# Reading a minibinder interface on limonene-1,2-epoxide hydrolase

The target is limonene-1,2-epoxide hydrolase from an unclassified Novosphingobium.

Target sequence: MSNAELVRTFLERWDHSDIAGAFALMSTDIVYKNTGYPDAVGHEAVRNTLARLIDGTTPMTSVIHAVAENTDGIVMTERTDTLHHPNGAISFPVMGAFDVSNGLISGWRDYFDASIFKAG

The starting design is a 64-residue helical minibinder: MTYRELGRKIAERWLEETGITDPALVAYASIFLAFDHGVDDQKDRDEFYDGFMERAEEYAEENQ

Here is the predicted structure of the unmutated complex.
């Protein structure tokens, strides 16, 4: 399985709310960075940051537009992510970068424009 | 100030400053802004969210 295939599988597990399966693809020392959020290191921190996604109140799905893997094995994704809330869905263009080590995702960096939320 | 009260306060300011009325965007904003204001524990963020959304509902009724 290429690093790109691993990342596609990872995103598909989130799409299907396979939380345990998604975590099984992350290293125990994973560094998760998401624009505007504190960095999360390790599974516990990721669960804390994504608590509402994990408890099913705001699931997230992704449409992948492009995937590329560079010569260092870093996977880059161009996506539209959709947050599903009972009040309605909202979609964001997202650029992602993923590090892979020993067949597990060890870095997960999502970039999107959060400026709409910086009012005060 | 409780986290619920903080959520209400931040909602008031954010709604007045942005003018955003889209219910999905308001809900996502409440989640994002809890982190932005350093609310680190999930239970505390839940309280923040409840206060934020309560104020947002009141705000929408006031502006009909």
């Amino acid at each position: 399985m290429s690093n790109a295939e691993l990342v596609r599988t990872f995103l598909e597990r989130w799409d299907h709310s396979d939380i345990a399966g998604a975590f099984a693809l992350m290293s125990t020392d994973i560094v998760y960075k998401n624009t505007g959020y504190p960095d999360a290191v390790g599974h516990e921190a990721v669960r804390n940051t994504l608590a509402r996604l994990i408890d099913g109140t705001t699931p997230m799905t992704s449409v992948i537009h492009a995937v590329a893997e560079n010569t260092d094995g870093i996977v880059m994704t161009e996506r539209t992510d959709t947050l599903h809330h009972p009040n309605g869905a909202i979609s964001f263009p997202v650029m992602g970068a993923f590090d892979v080590s020993n067949g597990l995702i060890s870095g997960w960096r999502d970039y999107f424009d959060a400026s709409i939320f910086k009012a005060g | 100030m409780t986290y619920r009260e903080l959520g209400r306060k931040i909602a008031e300011r954010w709604l007045e400053e942005t003018g955003i009325t889209d219910p999905a965007l308001v809900a996502y904003a409440s989640i994002f802004l809890a982190f932005d204001h350093g609310v680190d524990d999930q239970k505390d963020r839940d309280e923040f969210y409840d206060g934020f959304m309560e104020r947002a509902e009141e705000y929408a009724e006031e502006n009909q």

Binder helix 2 lies across the site. Its Leu25, Tyr28, Phe32 and Phe35 meet a largely nonpolar target surface that includes Tyr37, Ile90, Phe92 and Phe117. Binder helix 1 reaches the target's tail around Ala119, while helix 3 makes polar contacts with target Asn48 and Arg52.

All structures here are models, and all binding effects are computed from them rather than measured. Each step mutates the binder, starting from the best design so far, and carries forward only if it ranks higher.

## 1. p.Tyr28His

With p.Tyr28His in helix 2, the design ranks far higher and becomes the best design so far. The tyrosine hydrogen-bonded to target Tyr37. Histidine bonds to target His85 instead, keeping the packing against Ile90, Phe92 and Phe117 but not Leu83. Binder Tyr49 loses its own bond to His85, and binder Trp14 gains one to the target's Ile116 backbone. A compact ring that both packs and hydrogen-bonds seems to suit this pocket.

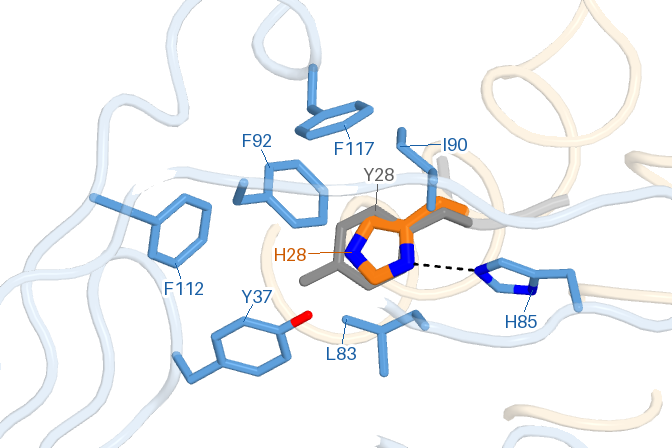
p.Tyr28His near target Tyr37, His85 and Phe117, with the old side chain gray, the new one orange and target residues blue. Dashes in these pictures mark polar contacts in a single prediction; the description keeps to bonds found in a majority of the models.

## 2. p.Phe35Asn

Predicted affinity decreases sharply with p.Phe35Asn. The helix 2 phenylalanine rested against target Tyr37, Pro38 and Thr49, and the variant has no reliable binding pose. A small amide probably cannot replace that broad nonpolar face.

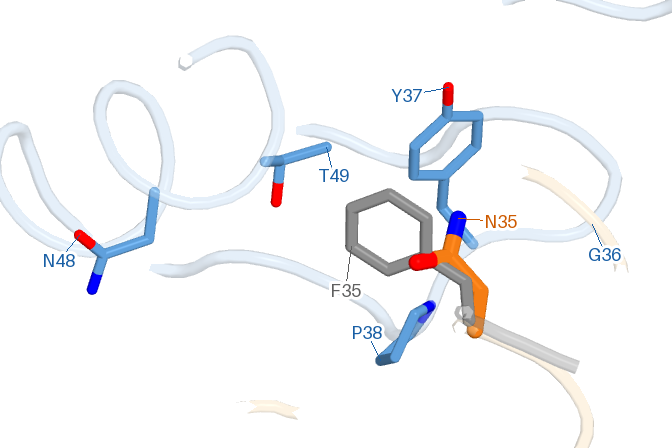
p.Phe35Asn beside target Tyr37, Pro38 and Thr49.

## 3. p.Trp14Leu and p.Ala24Tyr

Together, p.Trp14Leu and p.Ala24Tyr rank far lower, and the binder's placement becomes uncertain. Trp14 in helix 1 touched target Ala119 and hydrogen-bonded to the backbone of Ile116 and Phe117. Ala24 in helix 2 sat against target Gly88. Leucine lacks a side-chain hydrogen-bond donor and tyrosine may be too bulky, so either could be responsible.

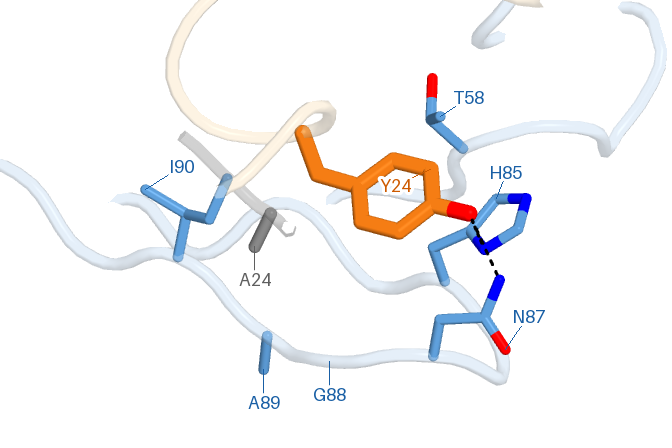
p.Ala24Tyr near target Asn87, Gly88 and Ile90.

## 4. p.Phe32Gln

The p.Phe32Gln variant ranks lower. The helix 2 phenylalanine spanned target Gly36, Tyr37, Ala114, Phe117 and Lys118, whereas glutamine reaches only Tyr37 and Phe117. A flexible polar chain is probably a poorer partner for these aromatic residues than a flat ring.

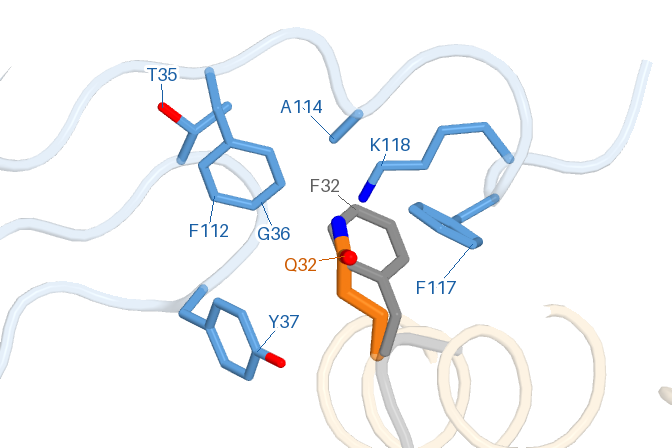
p.Phe32Gln near target Tyr37, Ala114 and Phe117.

## 5. p.Leu25Asp

Introducing p.Leu25Asp greatly decreases predicted affinity, and no dependable pose emerges. This helix 2 leucine nestled against target Ile90, Ile116 and Phe117. A carboxylate there would likely shed its water without finding a compensating charge.

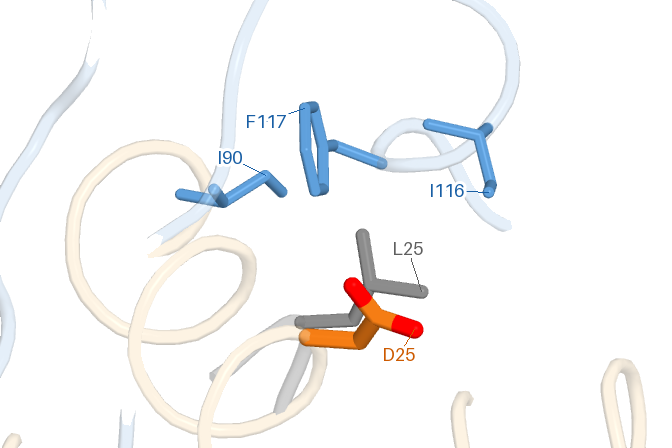
p.Leu25Asp, laid onto the earlier design's pose, near target Ile90, Ile116 and Phe117.

## 6. p.Ala27Leu and p.Ile31Val

The pair p.Ala27Leu and p.Ile31Val ranks much lower and cannot be placed with confidence. In helix 2, Ala27 touched target His85 and Ile31 leaned on target Arg52. Leucine may crowd the first contact and valine may loosen the second, but their effects cannot be separated.

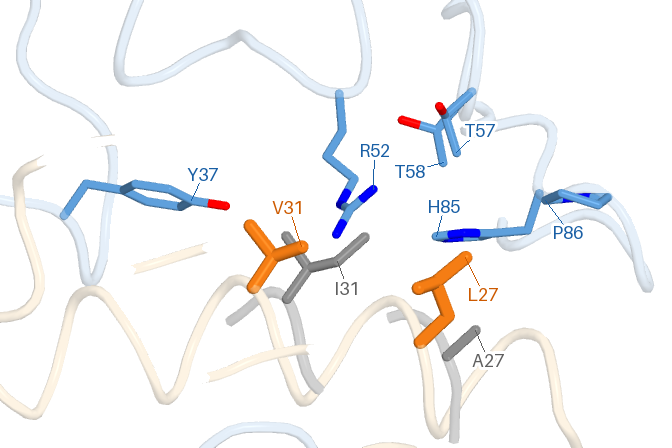
p.Ala27Leu and p.Ile31Val near target Arg52 and His85.

## 7. p.Ile31Phe and p.Asp46Ser

Predicted affinity decreases when p.Ile31Phe is combined with p.Asp46Ser. Phenylalanine keeps the contact with target Arg52 and extends to Thr58 and His85. In helix 3, however, serine gives up the aspartate's salt bridge to Arg52 and finds no lasting partner. The lost charge pair may outweigh the added packing, though neither mutation is isolated here.

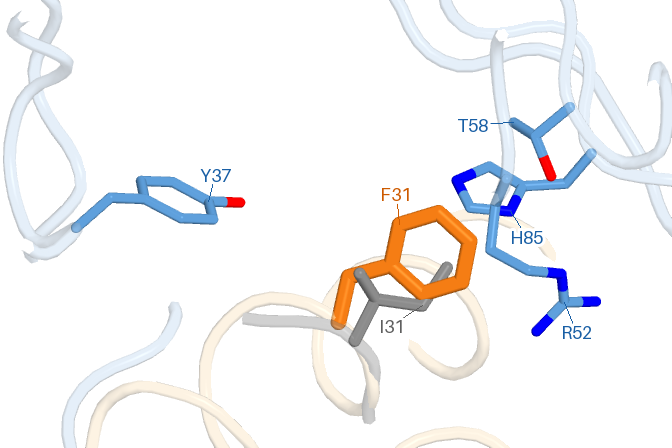
p.Ile31Phe near target Arg52, Thr58 and His85.

## 8. p.Pro23Leu and p.Phe32Ala

A design with p.Pro23Leu and p.Phe32Ala ranks far lower. Position 23 in helix 2 only grazes target Asn87 with either residue. Alanine at 32 leaves the patch around target Tyr37 and Phe117 and touches Arg52 instead, while binder Ile20 parts from target Ile116. This suggests a shifted binder, plausibly from losing the ring, although the proline change may contribute.

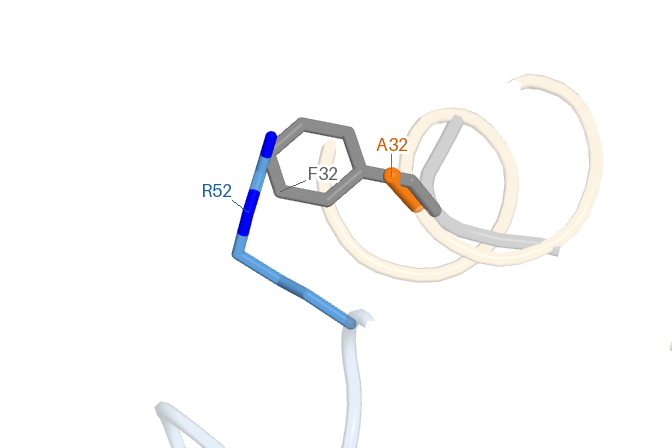
p.Phe32Ala near target Arg52, with the old binder laid onto the new pose.

## 9. p.Phe35Val

With p.Phe35Val, predicted affinity decreases steeply and the pose is unresolved. Valine is nonpolar but short and branched, and probably cannot cover target Tyr37, Pro38 and Thr49 as phenylalanine does. Hydrophobicity alone appears insufficient.

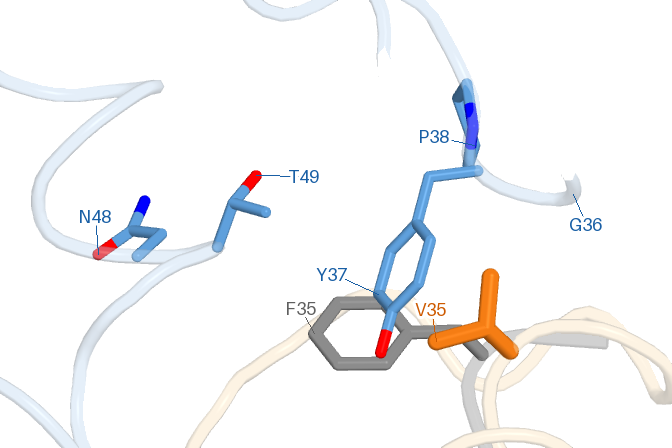
p.Phe35Val beside target Tyr37, Pro38 and Thr49.

## 10. p.Ala29Leu

The mutation p.Ala29Leu ranks much lower, with no convincing pose. In the best design so far, this helix 2 alanine touches target Phe117. The gap may admit little more than a methyl group.

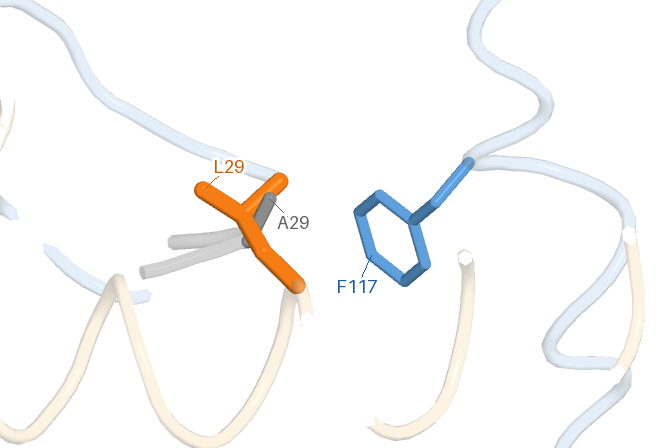
p.Ala29Leu beside target Phe117.

## 11. p.Asp46Gly

On its own, p.Asp46Gly causes a large decrease in predicted affinity. The salt bridge to target Arg52 disappears, and binder His28 trades contact with target Phe92 for Leu83. Glycine also tends to destabilize helices, which may help explain a larger drop than in step 7.

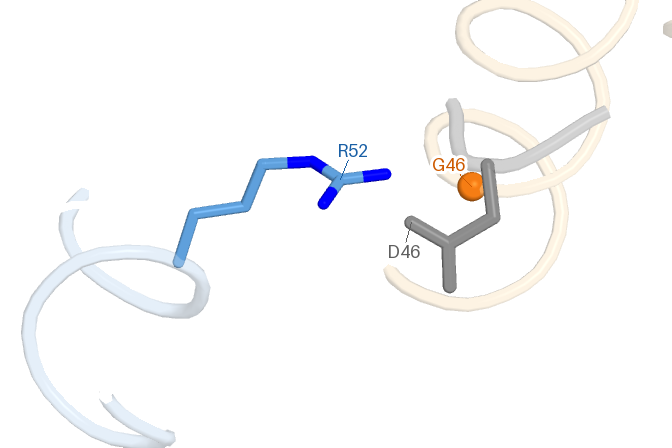
p.Asp46Gly near target Arg52.

## 12. p.Phe35Tyr

The design carrying p.Phe35Tyr ranks far lower. Tyrosine keeps the packing on target Tyr37, Pro38 and Thr49 and adds hydrogen bonds to the backbone of Asn48 and Thr49. These contacts do not explain the drop. The hydroxyl may carry a crowding or burial cost that the new bonds do not repay.

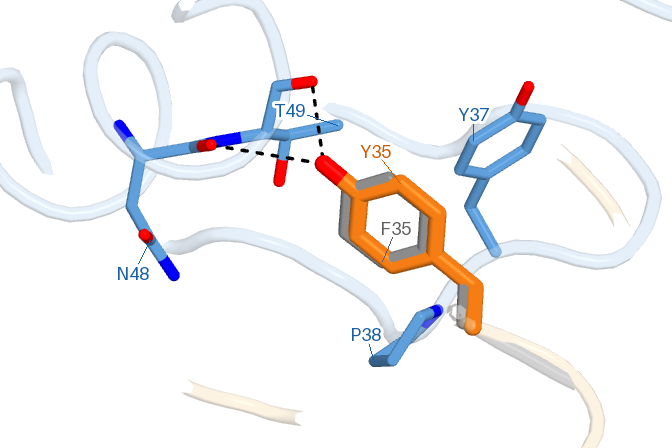
p.Phe35Tyr near target Tyr37, Pro38, Asn48 and Thr49.

## 13. p.Phe32His

Predicted affinity is essentially unchanged by p.Phe32His, so Phe32 stays. Histidine holds on to target Tyr37 and Phe117 and reaches Phe112, but leaves Gly36, Ala114 and Lys118. Binder Ile31 gains contact with target Tyr37, while binder Asp36 loses its salt bridge to Lys118. Set beside glutamine and alanine, this suggests that a flat ring is what counts here.

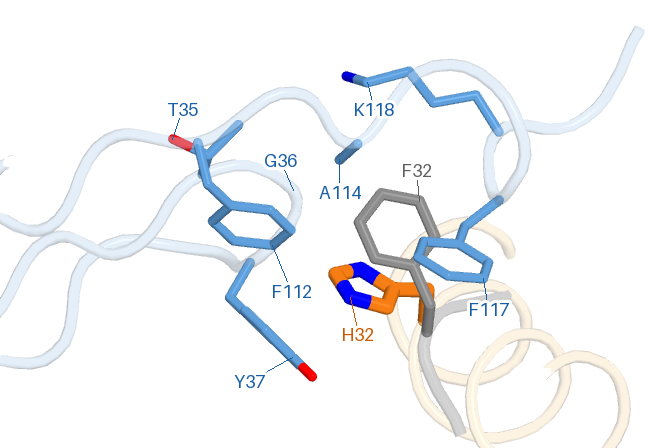
p.Phe32His near target Tyr37, Phe112 and Phe117.

## 14. p.Trp14Val

Alone, p.Trp14Val ranks far lower and yields no trustworthy pose. Valine offers neither tryptophan's broad surface nor its ring NH, so it likely cannot sustain the contacts with the target's tail from Ile116 to Ala119. This fits step 3, where tryptophan was also removed.

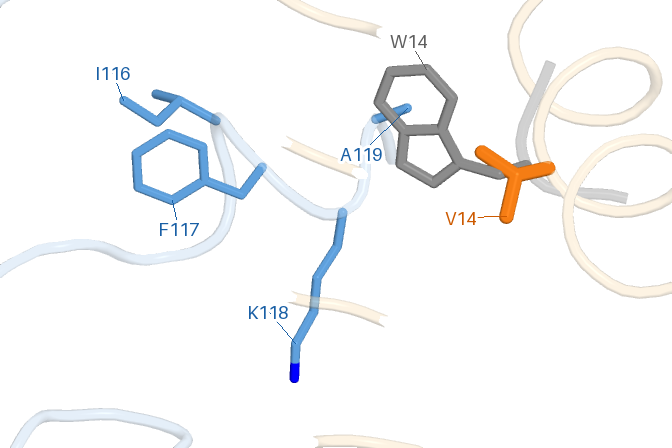
p.Trp14Val near target Ile116, Phe117 and Ala119.

## 15. p.Ala29Lys

A large decrease in predicted affinity follows p.Ala29Lys, and the pose is again uncertain. Lysine puts a long, charged chain where alanine met target Phe117. Since neutral leucine also ranks far lower, size is the likely common cause.

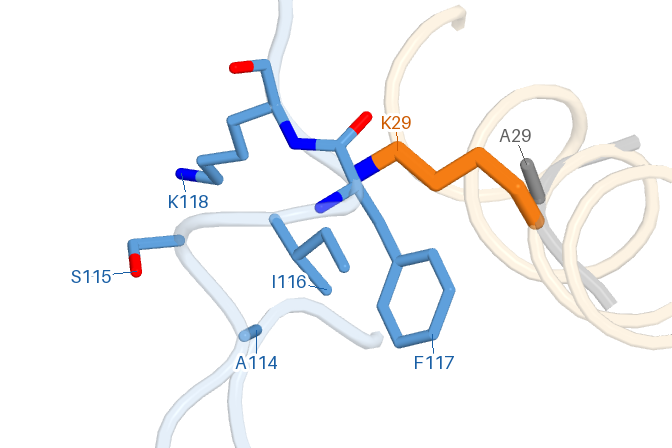
p.Ala29Lys, laid onto the earlier design's pose, near target Ile116, Phe117 and Lys118.

## 16. p.Asp40Glu and p.Asp46Glu

With p.Asp40Glu and p.Asp46Glu, the design ranks higher, and both mutations carry forward. Glu40, in a loop, preserves the backbone hydrogen bond to target Asn48. Glu46 preserves the salt bridge to target Arg52, though it approaches the like charge of Asp55. Elsewhere, binder Trp14 gains packing on target Phe117, and binder His28 on Leu83. The longer acids may let the binder settle better, but neither can be credited alone.

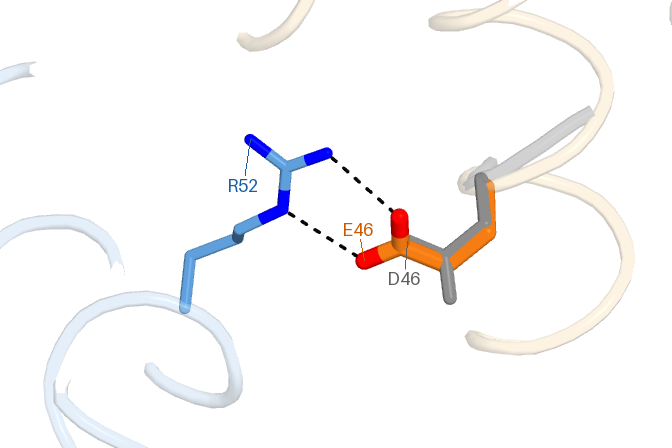
p.Asp46Glu near target Arg52.

## 17. p.Ala29Arg and p.Glu46Gln

Combining p.Ala29Arg with p.Glu46Gln ranks much lower and leaves no credible pose. Arginine brings bulk against target Phe117, and glutamine removes the charge that paired with target Arg52. Earlier steps make both changes plausible causes.

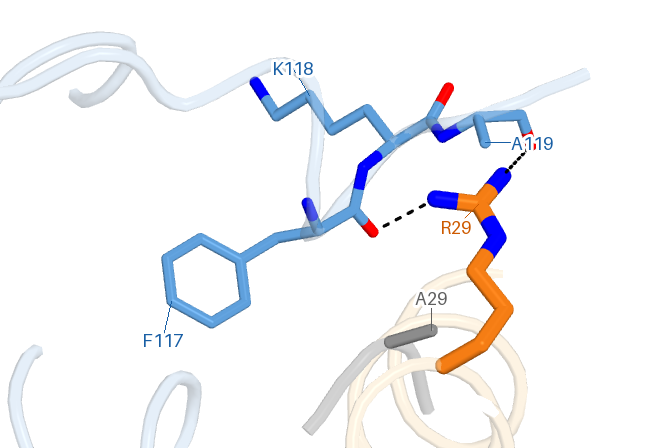
p.Ala29Arg near target Phe117, Lys118 and Ala119.

## 18. p.Glu17Asp and p.Tyr49Asp

Predicted affinity decreases greatly with p.Glu17Asp and p.Tyr49Asp. In helix 1, Asp17 keeps the hydrogen bond to the target's Gly120 backbone but packs against Gly120 instead of Ala119. In helix 3, Asp49 keeps the tyrosine's contact with target Arg52 and adds a salt bridge, while binder Glu46 loses its own. Binder Trp14 also loses its packing on target Phe117. The new charge pair seems merely to replace the old one, and either mutation could contribute to the drop.

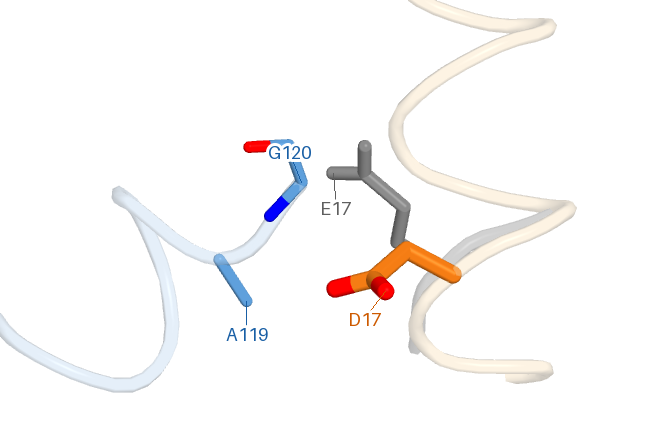
p.Glu17Asp near target Ala119 and Gly120.

## The final design and what the target favors

The best design overall comes from step 16 and carries p.Tyr28His, p.Asp40Glu and p.Asp46Glu. It ranks far higher than the start, with a confidently modelled interface.

Final sequence: MTYRELGRKIAERWLEETGITDPALVAHASIFLAFDHGVEDQKDREEFYDGFMERAEEYAEENQ

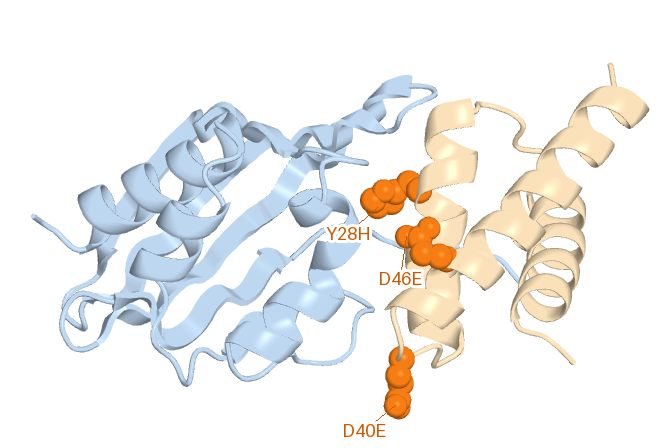
The final complex, with the target pale blue, the binder pale orange and side chains that differ from the start as orange spheres.

The predictions favor an interface carried by binder helix 2. They prefer histidine at 28, bonding to target His85, nonpolar leucine at 25, and small alanine at 29 against target Phe117. Position 32 suits a flat ring, phenylalanine or histidine, while position 35 favors phenylalanine over every replacement tried. On either side, they favor tryptophan at binder position 14 against the target's tail and an acid at 46 facing target Arg52.

They disfavor bulk at 29, a negative charge at 25, smaller side chains at 14 or 35, and loss of the ring at 32 or the acid at 46. An added hydrogen bond or salt bridge does not by itself ensure higher predicted affinity.